Substitutions in a nanobody designed against a DUF6948 domain-containing protein

The target is a DUF6948 domain-containing protein from Sphingomonadales.

Target sequence: MNDTNTTAAGKPVIVRTYSAGVHFGYLLERDGKEVRLASSRRLWRWYGAWTLSEIATSGLDTSKSKVAAPVEITLTEAIEIIDCTPEAVQSIEAAQWAA

Starting nanobody, numbered sequentially along the chain: EVQLVESGGGVVQPGGSLRLSCAASGFTSDNDVMYWYRQAAGIERELIASIFPDGLTYYVDSVKGRFTISRDNSENTMYLQMNSLRAEDTGLYYCARLPLDSSSWNPSTGKWKVYWGQGTLVTVSS

Predicted structure:
């Protein structure tokens, strides 16, 4: 077990961008405002939560919310990066892909 | 308790191939992120490949096209196929695993716990 080096790669986060929406994904790299995410899913619309912090802590309504299909993405103007709890990850990953 | 054991390292000539294995023992999760890292002498450990629960993969540019990460859930094993090896690929290779559930989450610190193997040495030299 080793929790001292987990910030470098792979942890689940929500990223809010200046003008490109809100994304869930696995944090690969960060360089200033640039953030690279693996298996990243855009949160098009969410229900069951008021704030991004609430989504990152408790998740969202999986039947009503719209979460896009995963992509690898580089976000060029991230403004906040919020660590997700296991409950949040389970919830977000259970949401259907937006068609 | 999850334990991870790497194998398959060794000495190989430039242009050669190796296949690394990472066997898990103890509790098993099918909803986890799996990783390969490497560490050359005098350099910090770097992520080189990941495989996600949905099957998507990630590779750093220096190994893309040459290395392939895969998993075999029936044997609870992850692999790294390394082709066209170069001298700069020499290093200690670690597998790592992040179960995406409460067993890997410390609510007191708000941090995820990544499980690490002990490493297997790959030497690329003529």
């Amino acid at each position: 077990m080793n929790d001292t080096n987990t910030t470098a790669a792979g942890k689940p986060v929500i990223v809010r961008t200046y003008s490109a929406g809100v994304h869930f994904g696995y944090l690969l790299e960060r360089d200033g405002k640039e953030v690279r995410l693996a298996s990243s899913r855009r949160l098009w619309r969410w229900y069951g939560a008021w704030t991004l912090s609430e989504i990152a802590t408790s998740g969202l309504d999986t039947s009503k919310s719209k979460v896009a299909a995963p992509v690898e993405i580089t976000l060029t103007e991230a403004i906040e990066i919020i660590d997700c709890t296991p409950e949040a990850v389970q919830s977000i990953e259970a949401a259907q892909w937006a068609a | 308790e999850v334990q991870l054991v790497e194998s398959g390292g060794g000495v190989v000539q430039p242009g050669g191939s190796l296949r690394l294995s990472c066997a898990a023992s103890g509790f098993t999760s099918d909803n986890d992120v799996m990783y390969w890292y490497r560490q050359a002498a005098g350099i910090e450990r770097e992520l080189i490949a990941s495989i996600f629960p949905d099957g998507l993969t990630y590779y750093v540019d220096s190994v893309k096209g040459r290395f392939t990460i895969s998993r075999d859930n029936s044997e609870n094993t992850m692999y790294l196929q390394m082709n066209s090896l170069r001298a700069e690929d020499t290093g200690l290779y670690y597998c790592a695993r992040l179960p995406l559930d409460s067993s890997s989450w410390n609510p007191s610190t708000g941090k995820w716990k990544v499980y690490w193997g002990q490493g297997t040495l790959v030497t690329v030299s003529s």

All structures and outcomes described here are computed from predicted models of the binding interface, and none is measured.

The first variant, F52V, is predicted to be deleterious relative to the starting design, which serves as the reference until a variant improves on it. In the binder's CDR2, Phe52 rests against target Tyr26, Ala38 and Ser39. With valine, the binder cannot be placed reliably, possibly because the short side chain fails to span this patch.

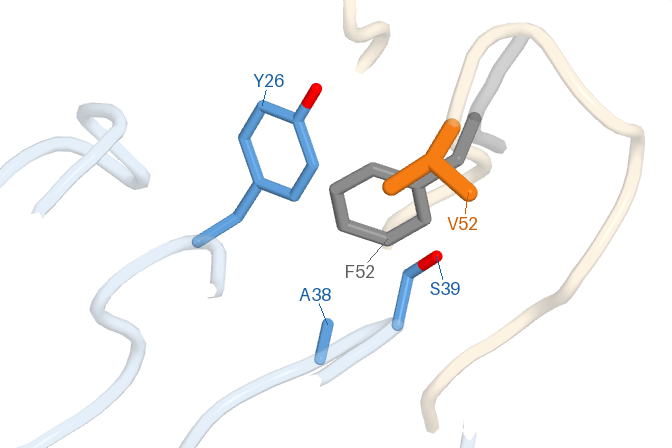
F52V is shown with target Tyr26, Ala38 and Ser39, with the old side chain in gray, the new one in orange and target residues in blue. Dashes in these pictures mark polar contacts in a single prediction; the text counts only contacts that most of the models share.

W112L+K113I, in CDR3, is predicted to be strongly deleterious. Binder Trp112 lies against target Pro12, Thr85 and Pro86 and hydrogen-bonds to the backbone of Cys84, whereas binder Lys113 has no consistent partner. The variant's binding mode is uncertain. Leucine lacks both the broad indole face and its NH donor, making position 112 the likelier cause, although the substitutions are not separated.

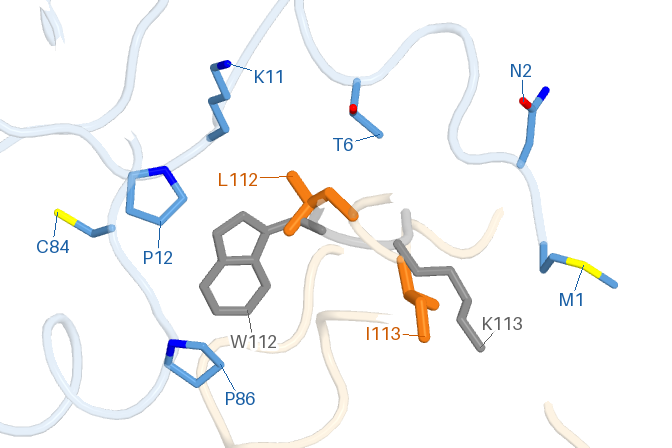
W112L+K113I is overlaid on the reference pose with target Met1, Asn2, Thr6, Lys11, Pro12, Cys84 and Pro86.

The prediction for S102T is neutral. Ser102 in CDR3 only grazes target Pro86, and threonine, with its extra methyl group, settles against that ring. The closer contact brings no evident advantage, and serine is retained.

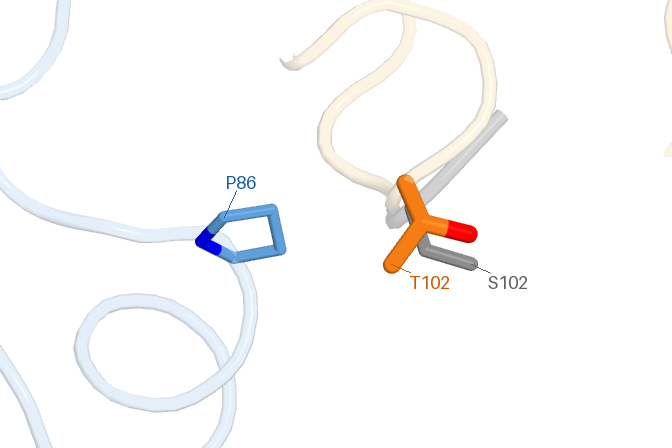
S102T is shown beside target Pro86.

A strongly deleterious effect is predicted for Y58F+L98F. In the reference, CDR2 Tyr58 contacts target Leu28 and Glu72, while CDR3 Leu98 brushes target Gly10, Lys11 and Pro12. The variant removes a hydroxyl at one site and adds bulk at the other. It yields no dependable model of the complex, so the contacts cannot apportion the loss.

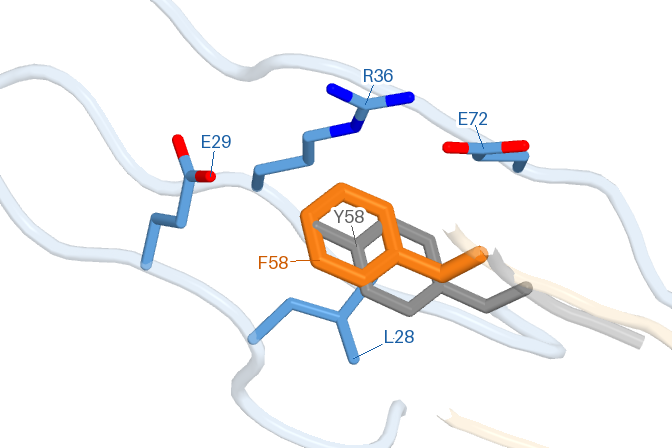
Y58F is shown with target Leu28, Glu29, Arg36 and Glu72.

F52I is also predicted to be strongly deleterious. Isoleucine keeps the position hydrophobic, but the packing of binder Phe52 on target Tyr26, Ala38 and Ser39 gives way to an ill-defined complex. Together with the valine result, this suggests that the patch suits a flat aromatic ring better than a β-branched aliphatic side chain.

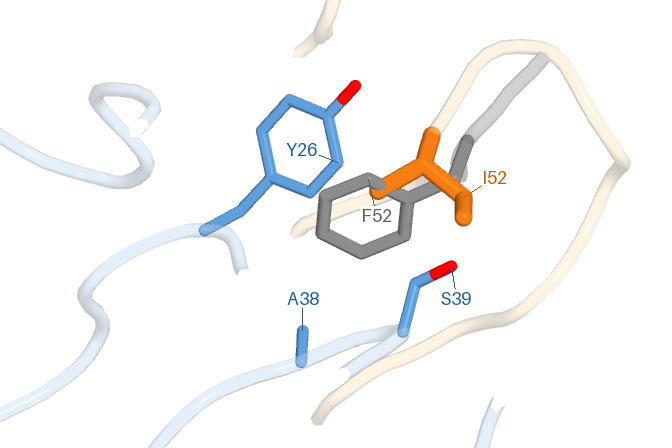
F52I is shown with target Tyr26, Ala38 and Ser39.

The combination Y35F+F52I is predicted to be deleterious. Tyr35 in CDR1 touches target Gly10 and hydrogen-bonds to its backbone, and phenylalanine has no hydroxyl to offer. The ring at binder position 52 is lost as well. With no trustworthy placement of the variant, it is unclear why the penalty is smaller than for F52I alone.

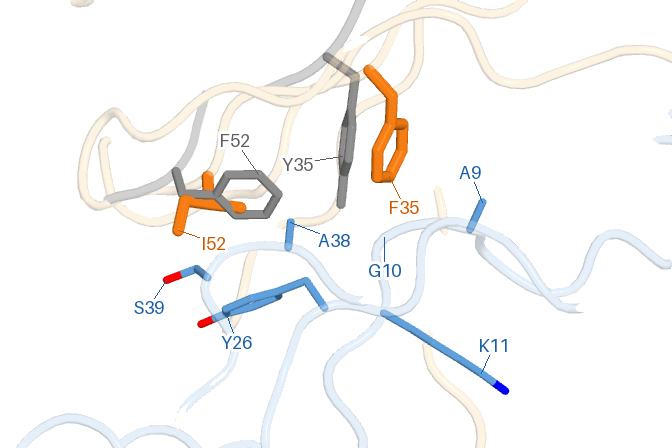
Y35F+F52I is shown with target Ala9, Gly10, Lys11, Tyr26, Ala38 and Ser39.

For W105S, the predicted effect is strongly deleterious. Trp105 in CDR3 covers target Thr85 and Pro86, and the serine variant has no well-defined position on the target. Proline rings pack favorably against aromatic faces, so the loss probably reflects a nonpolar surface that a small polar residue cannot replace.

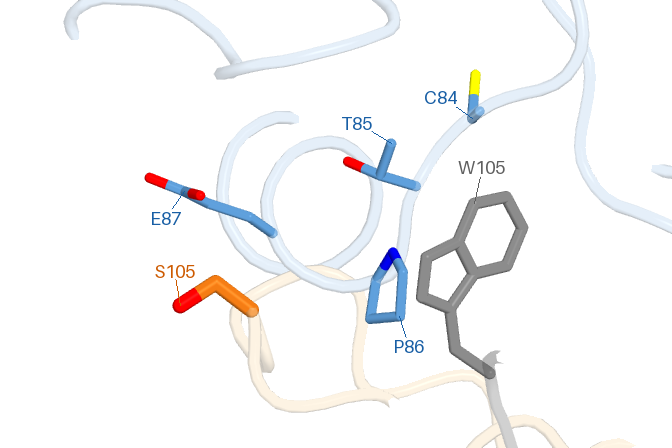
W105S is overlaid on the reference pose with target Cys84, Thr85, Pro86 and Glu87.

Y35V+Y58G is predicted to be deleterious. Valine removes the binder hydroxyl near the backbone of target Gly10, and glycine deletes the side chain that lies against target Leu28 and Glu72. The resulting complex is unresolved, and either loss could be responsible.

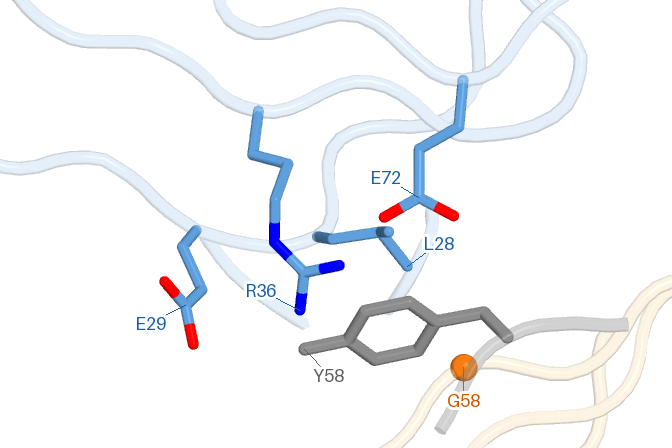
Y58G is shown with target Leu28, Glu29, Arg36 and Glu72.

The variant F52T+W112S is predicted to be strongly deleterious. Small polar side chains replace two binder aromatics, one facing target Tyr26, Ala38 and Ser39 and the other facing target Pro12 and Cys84 through Pro86. No reliable arrangement emerges, plausibly because packing is stripped from two patches at once.

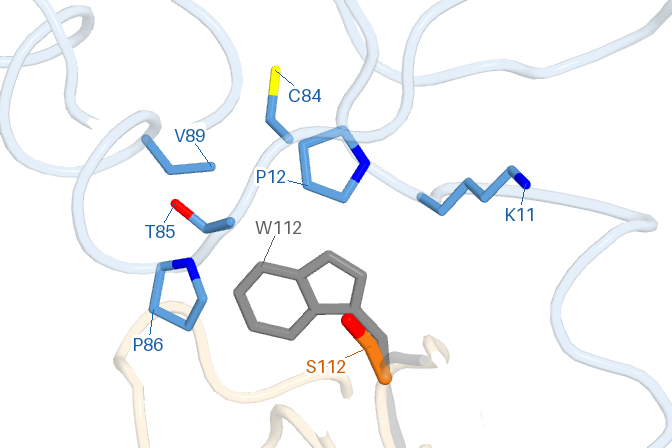
W112S is overlaid on the reference pose with target Lys11, Pro12, Cys84, Thr85, Pro86 and Val89.

In CDR3, D101M is predicted to be deleterious. Both aspartate and methionine make only glancing contact with target Pro86, so the contacts do not explain the result. The aspartate may help shape the loop or suit a solvent-facing site, but this is conjecture.

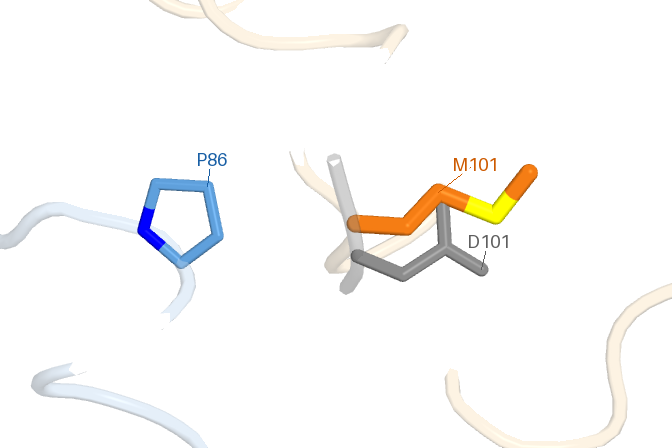
D101M is shown beside target Pro86.

On its own, F52T is predicted to be deleterious. Threonine removes the ring that meets target Tyr26, Ala38 and Ser39 and, like valine and isoleucine, leaves the binder's placement in doubt. The penalty is milder than for F52T+W112S, which implies that binder Trp112 makes a contribution of its own.

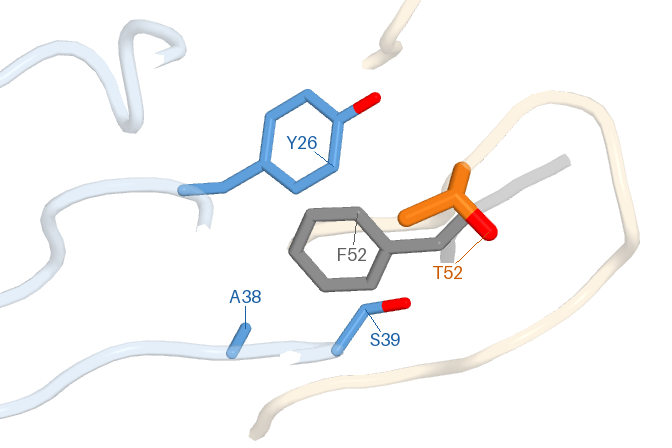
F52T is shown with target Tyr26, Ala38 and Ser39.

A deleterious outcome is predicted for D54I+L100M. CDR2 Asp54 sits at the fringe of target Ser39 and Pro70, and CDR3 Leu100 leans on target Tyr26. The variant's contacts cannot be assigned with confidence. Isoleucine may be a poor neighbor for the serine hydroxyl, or flexible methionine may fit the tyrosine less well than leucine does.

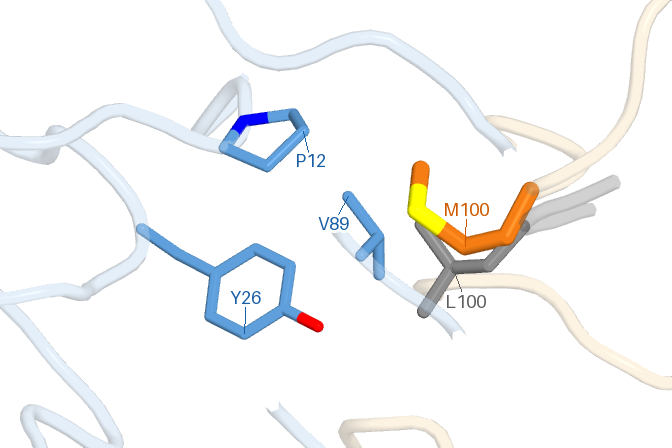
L100M is shown with target Pro12, Tyr26 and Val89.

L56Y+G110Y is predicted to be neutral. In CDR2, Leu56 contacts target Pro70, whereas Tyr56 lies against target Ala38, Ser39 and Glu72 and hydrogen-bonds to both the backbone and side chain of Glu72. In CDR3, Gly110 scarcely reaches target Asp83, while Tyr110 packs against it and target Thr85. However, binder Tyr35 loses its hydrogen bond to the target Gly10 backbone. That loss, or the cost of desolvating polar groups, may offset the gains, and neither substitution is kept.

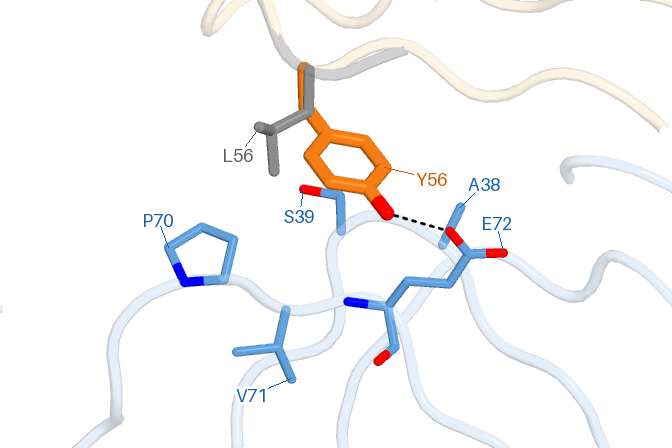
L56Y is shown with target Ala38, Ser39, Pro70, Val71 and Glu72.

Taken alone, L98F is predicted to be deleterious. Binder Leu98 only skims target Gly10, Lys11 and Pro12, yet phenylalanine leaves the complex poorly defined, perhaps because there is no room for the ring. The larger penalty for Y58F+L98F suggests that the hydroxyl of binder Tyr58 also matters, at least in that background.

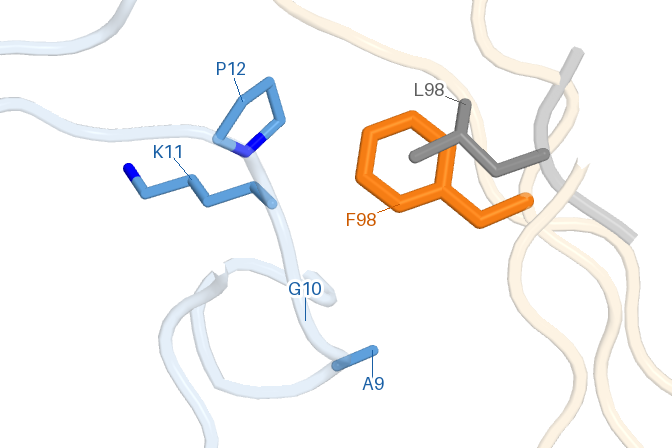
L98F is shown with target Ala9, Gly10, Lys11 and Pro12.

The predicted effect of K113Y is neutral. Neither lysine nor tyrosine at this CDR3 position engages the target consistently, and the starting design remains the reference. This tolerance fits the idea that the W112L+K113I penalty comes mainly from losing the tryptophan, although isoleucine is not tested alone.

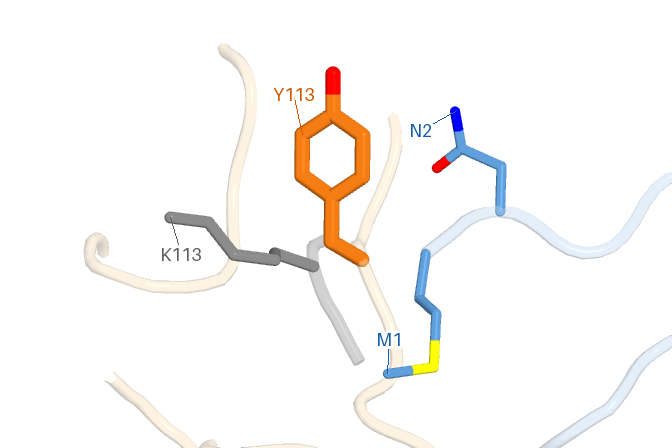
K113Y is shown with target Met1 and Asn2.

F52Y+D54N is predicted to be beneficial and becomes the new reference. Binder Tyr52 preserves the aromatic packing on target Tyr26, Ala38 and Ser39. Where binder Asp54 makes only marginal contact with target Ser39 and Pro70, Asn54 forms a hydrogen bond to Ser39. An uncharged amide can both donate and accept hydrogen bonds and is less costly to bury than a carboxylate, which may suit this site. The comparison does not separate the two substitutions, and both are carried forward.

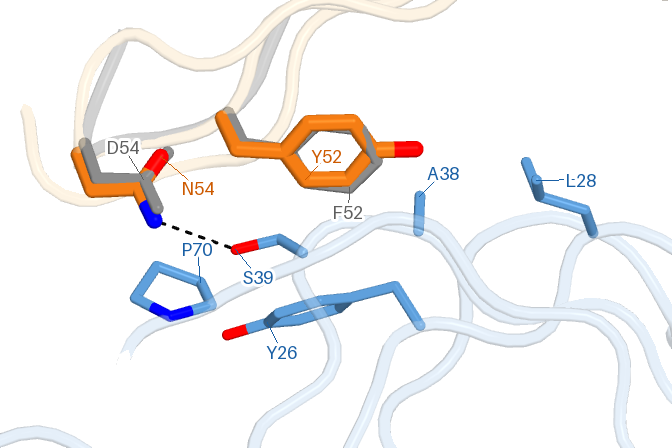
F52Y+D54N is shown with target Tyr26, Leu28, Ala38, Ser39 and Pro70.

Against this reference, Y52F+W105Y is predicted to be deleterious and is not adopted. Binder Phe52 meets the same target residues as Tyr52. Binder Trp105 now spans target Cys84, Thr85 and Pro86, but the smaller Tyr105 no longer reaches Cys84. A new hydrogen bond from framework Tyr37 to the backbone of target Ala9 does not make up the difference. Reduced coverage at position 105 is a plausible cause, though the missing hydroxyl at position 52 may contribute.

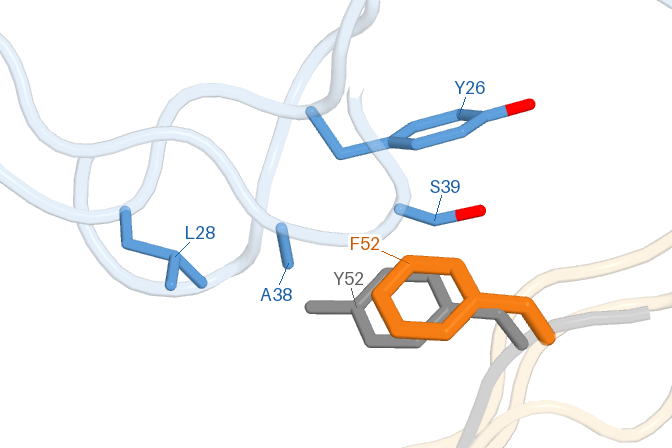
Y52F is shown with target Tyr26, Leu28, Ala38 and Ser39.

The single substitution L56F is predicted to be beneficial. In the reference, binder Leu56 contacts target Ser39 and Pro70. Phenylalanine keeps these partners and extends to target Ala38, Val71 and Glu72. Its broad ring appears to bridge the two target segments more fully than leucine, without adding a polar group that needs a partner. The earlier Tyr56 variant differs at other positions, so it offers no direct comparison of the two rings. L56F joins the reference.

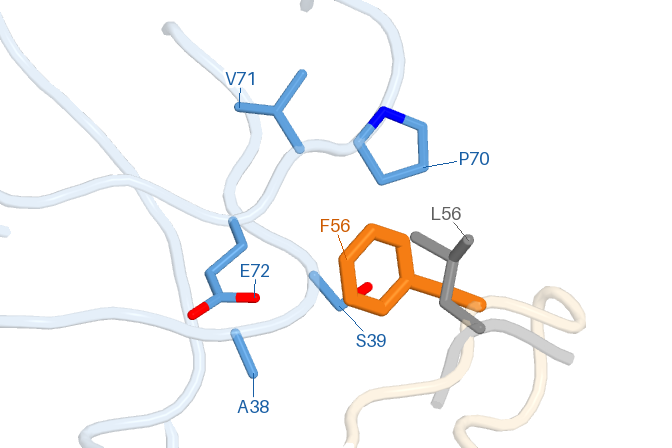
L56F is shown with target Ala38, Ser39, Pro70, Val71 and Glu72.

For Y52F+K111S, the prediction is deleterious, and the reference is unchanged. Binder Phe52 still lies against target Tyr26, Ala38 and Ser39, but binder Phe56 loses its contact with Ala38. In CDR3, Ser111 gives up the faint contact that Lys111 makes with target Asn5. Both variants containing Y52F fare worse, which suggests a role for the hydroxyl, perhaps in positioning CDR2, although each also carries a second substitution.

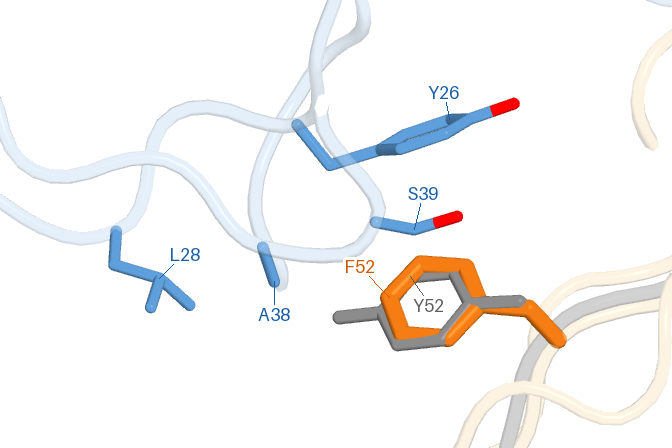
Y52F is shown with target Tyr26, Leu28, Ala38 and Ser39.

The best design overall carries F52Y+D54N+L56F. It is predicted to be a large improvement on the starting nanobody, and its interface is modelled with confidence.

Final sequence: EVQLVESGGGVVQPGGSLRLSCAASGFTSDNDVMYWYRQAAGIERELIASIYPNGFTYYVDSVKGRFTISRDNSENTMYLQMNSLRAEDTGLYYCARLPLDSSSWNPSTGKWKVYWGQGTLVTVSS

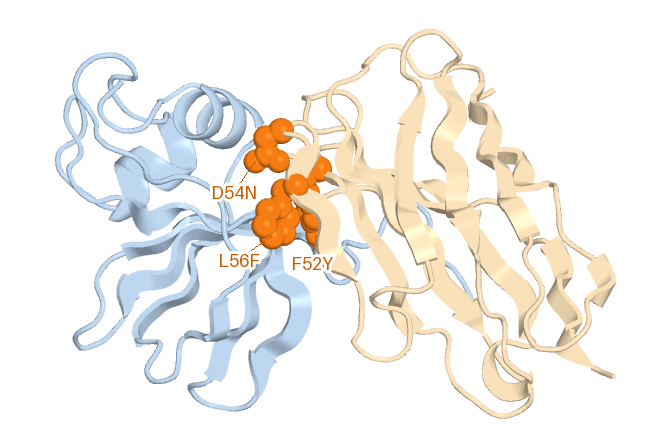
The final complex is shown with the target in pale blue, the binder in pale orange and the side chains of F52Y+D54N+L56F as orange spheres.

The predictions favor a binder that lays aromatic side chains over two regions of this target. In the first, CDR2 supplies a ring at position 52, probably best as tyrosine, against target Tyr26, Ala38 and Ser39, and a phenylalanine at position 56 that reaches from target Ala38 and Ser39 to Pro70 through Glu72. A neutral hydrogen-bonding residue at binder position 54, here asparagine, appears to suit target Ser39, though its benefit is seen only together with Tyr52. Binder Tyr58 contacts target Leu28 and Glu72 and, in the final model, hydrogen-bonds to target Arg36. The binder's aliphatic Val33 and Leu100 add packing on target Tyr26, with Leu100 also reaching target Val89.

In the second region, the predictions favor tryptophan at both CDR3 positions 105 and 112. These cover target Cys84 through Pro86, and Trp112 also contacts target Pro12 and hydrogen-bonds to the Cys84 backbone. The predictions disfavor β-branched residues at binder position 52, smaller replacements for either tryptophan, phenylalanine at 98 and methionine at 101. Threonine at 102 and tyrosine at 113 are tolerated without gain, and added contacts alone do not guarantee a better predicted design.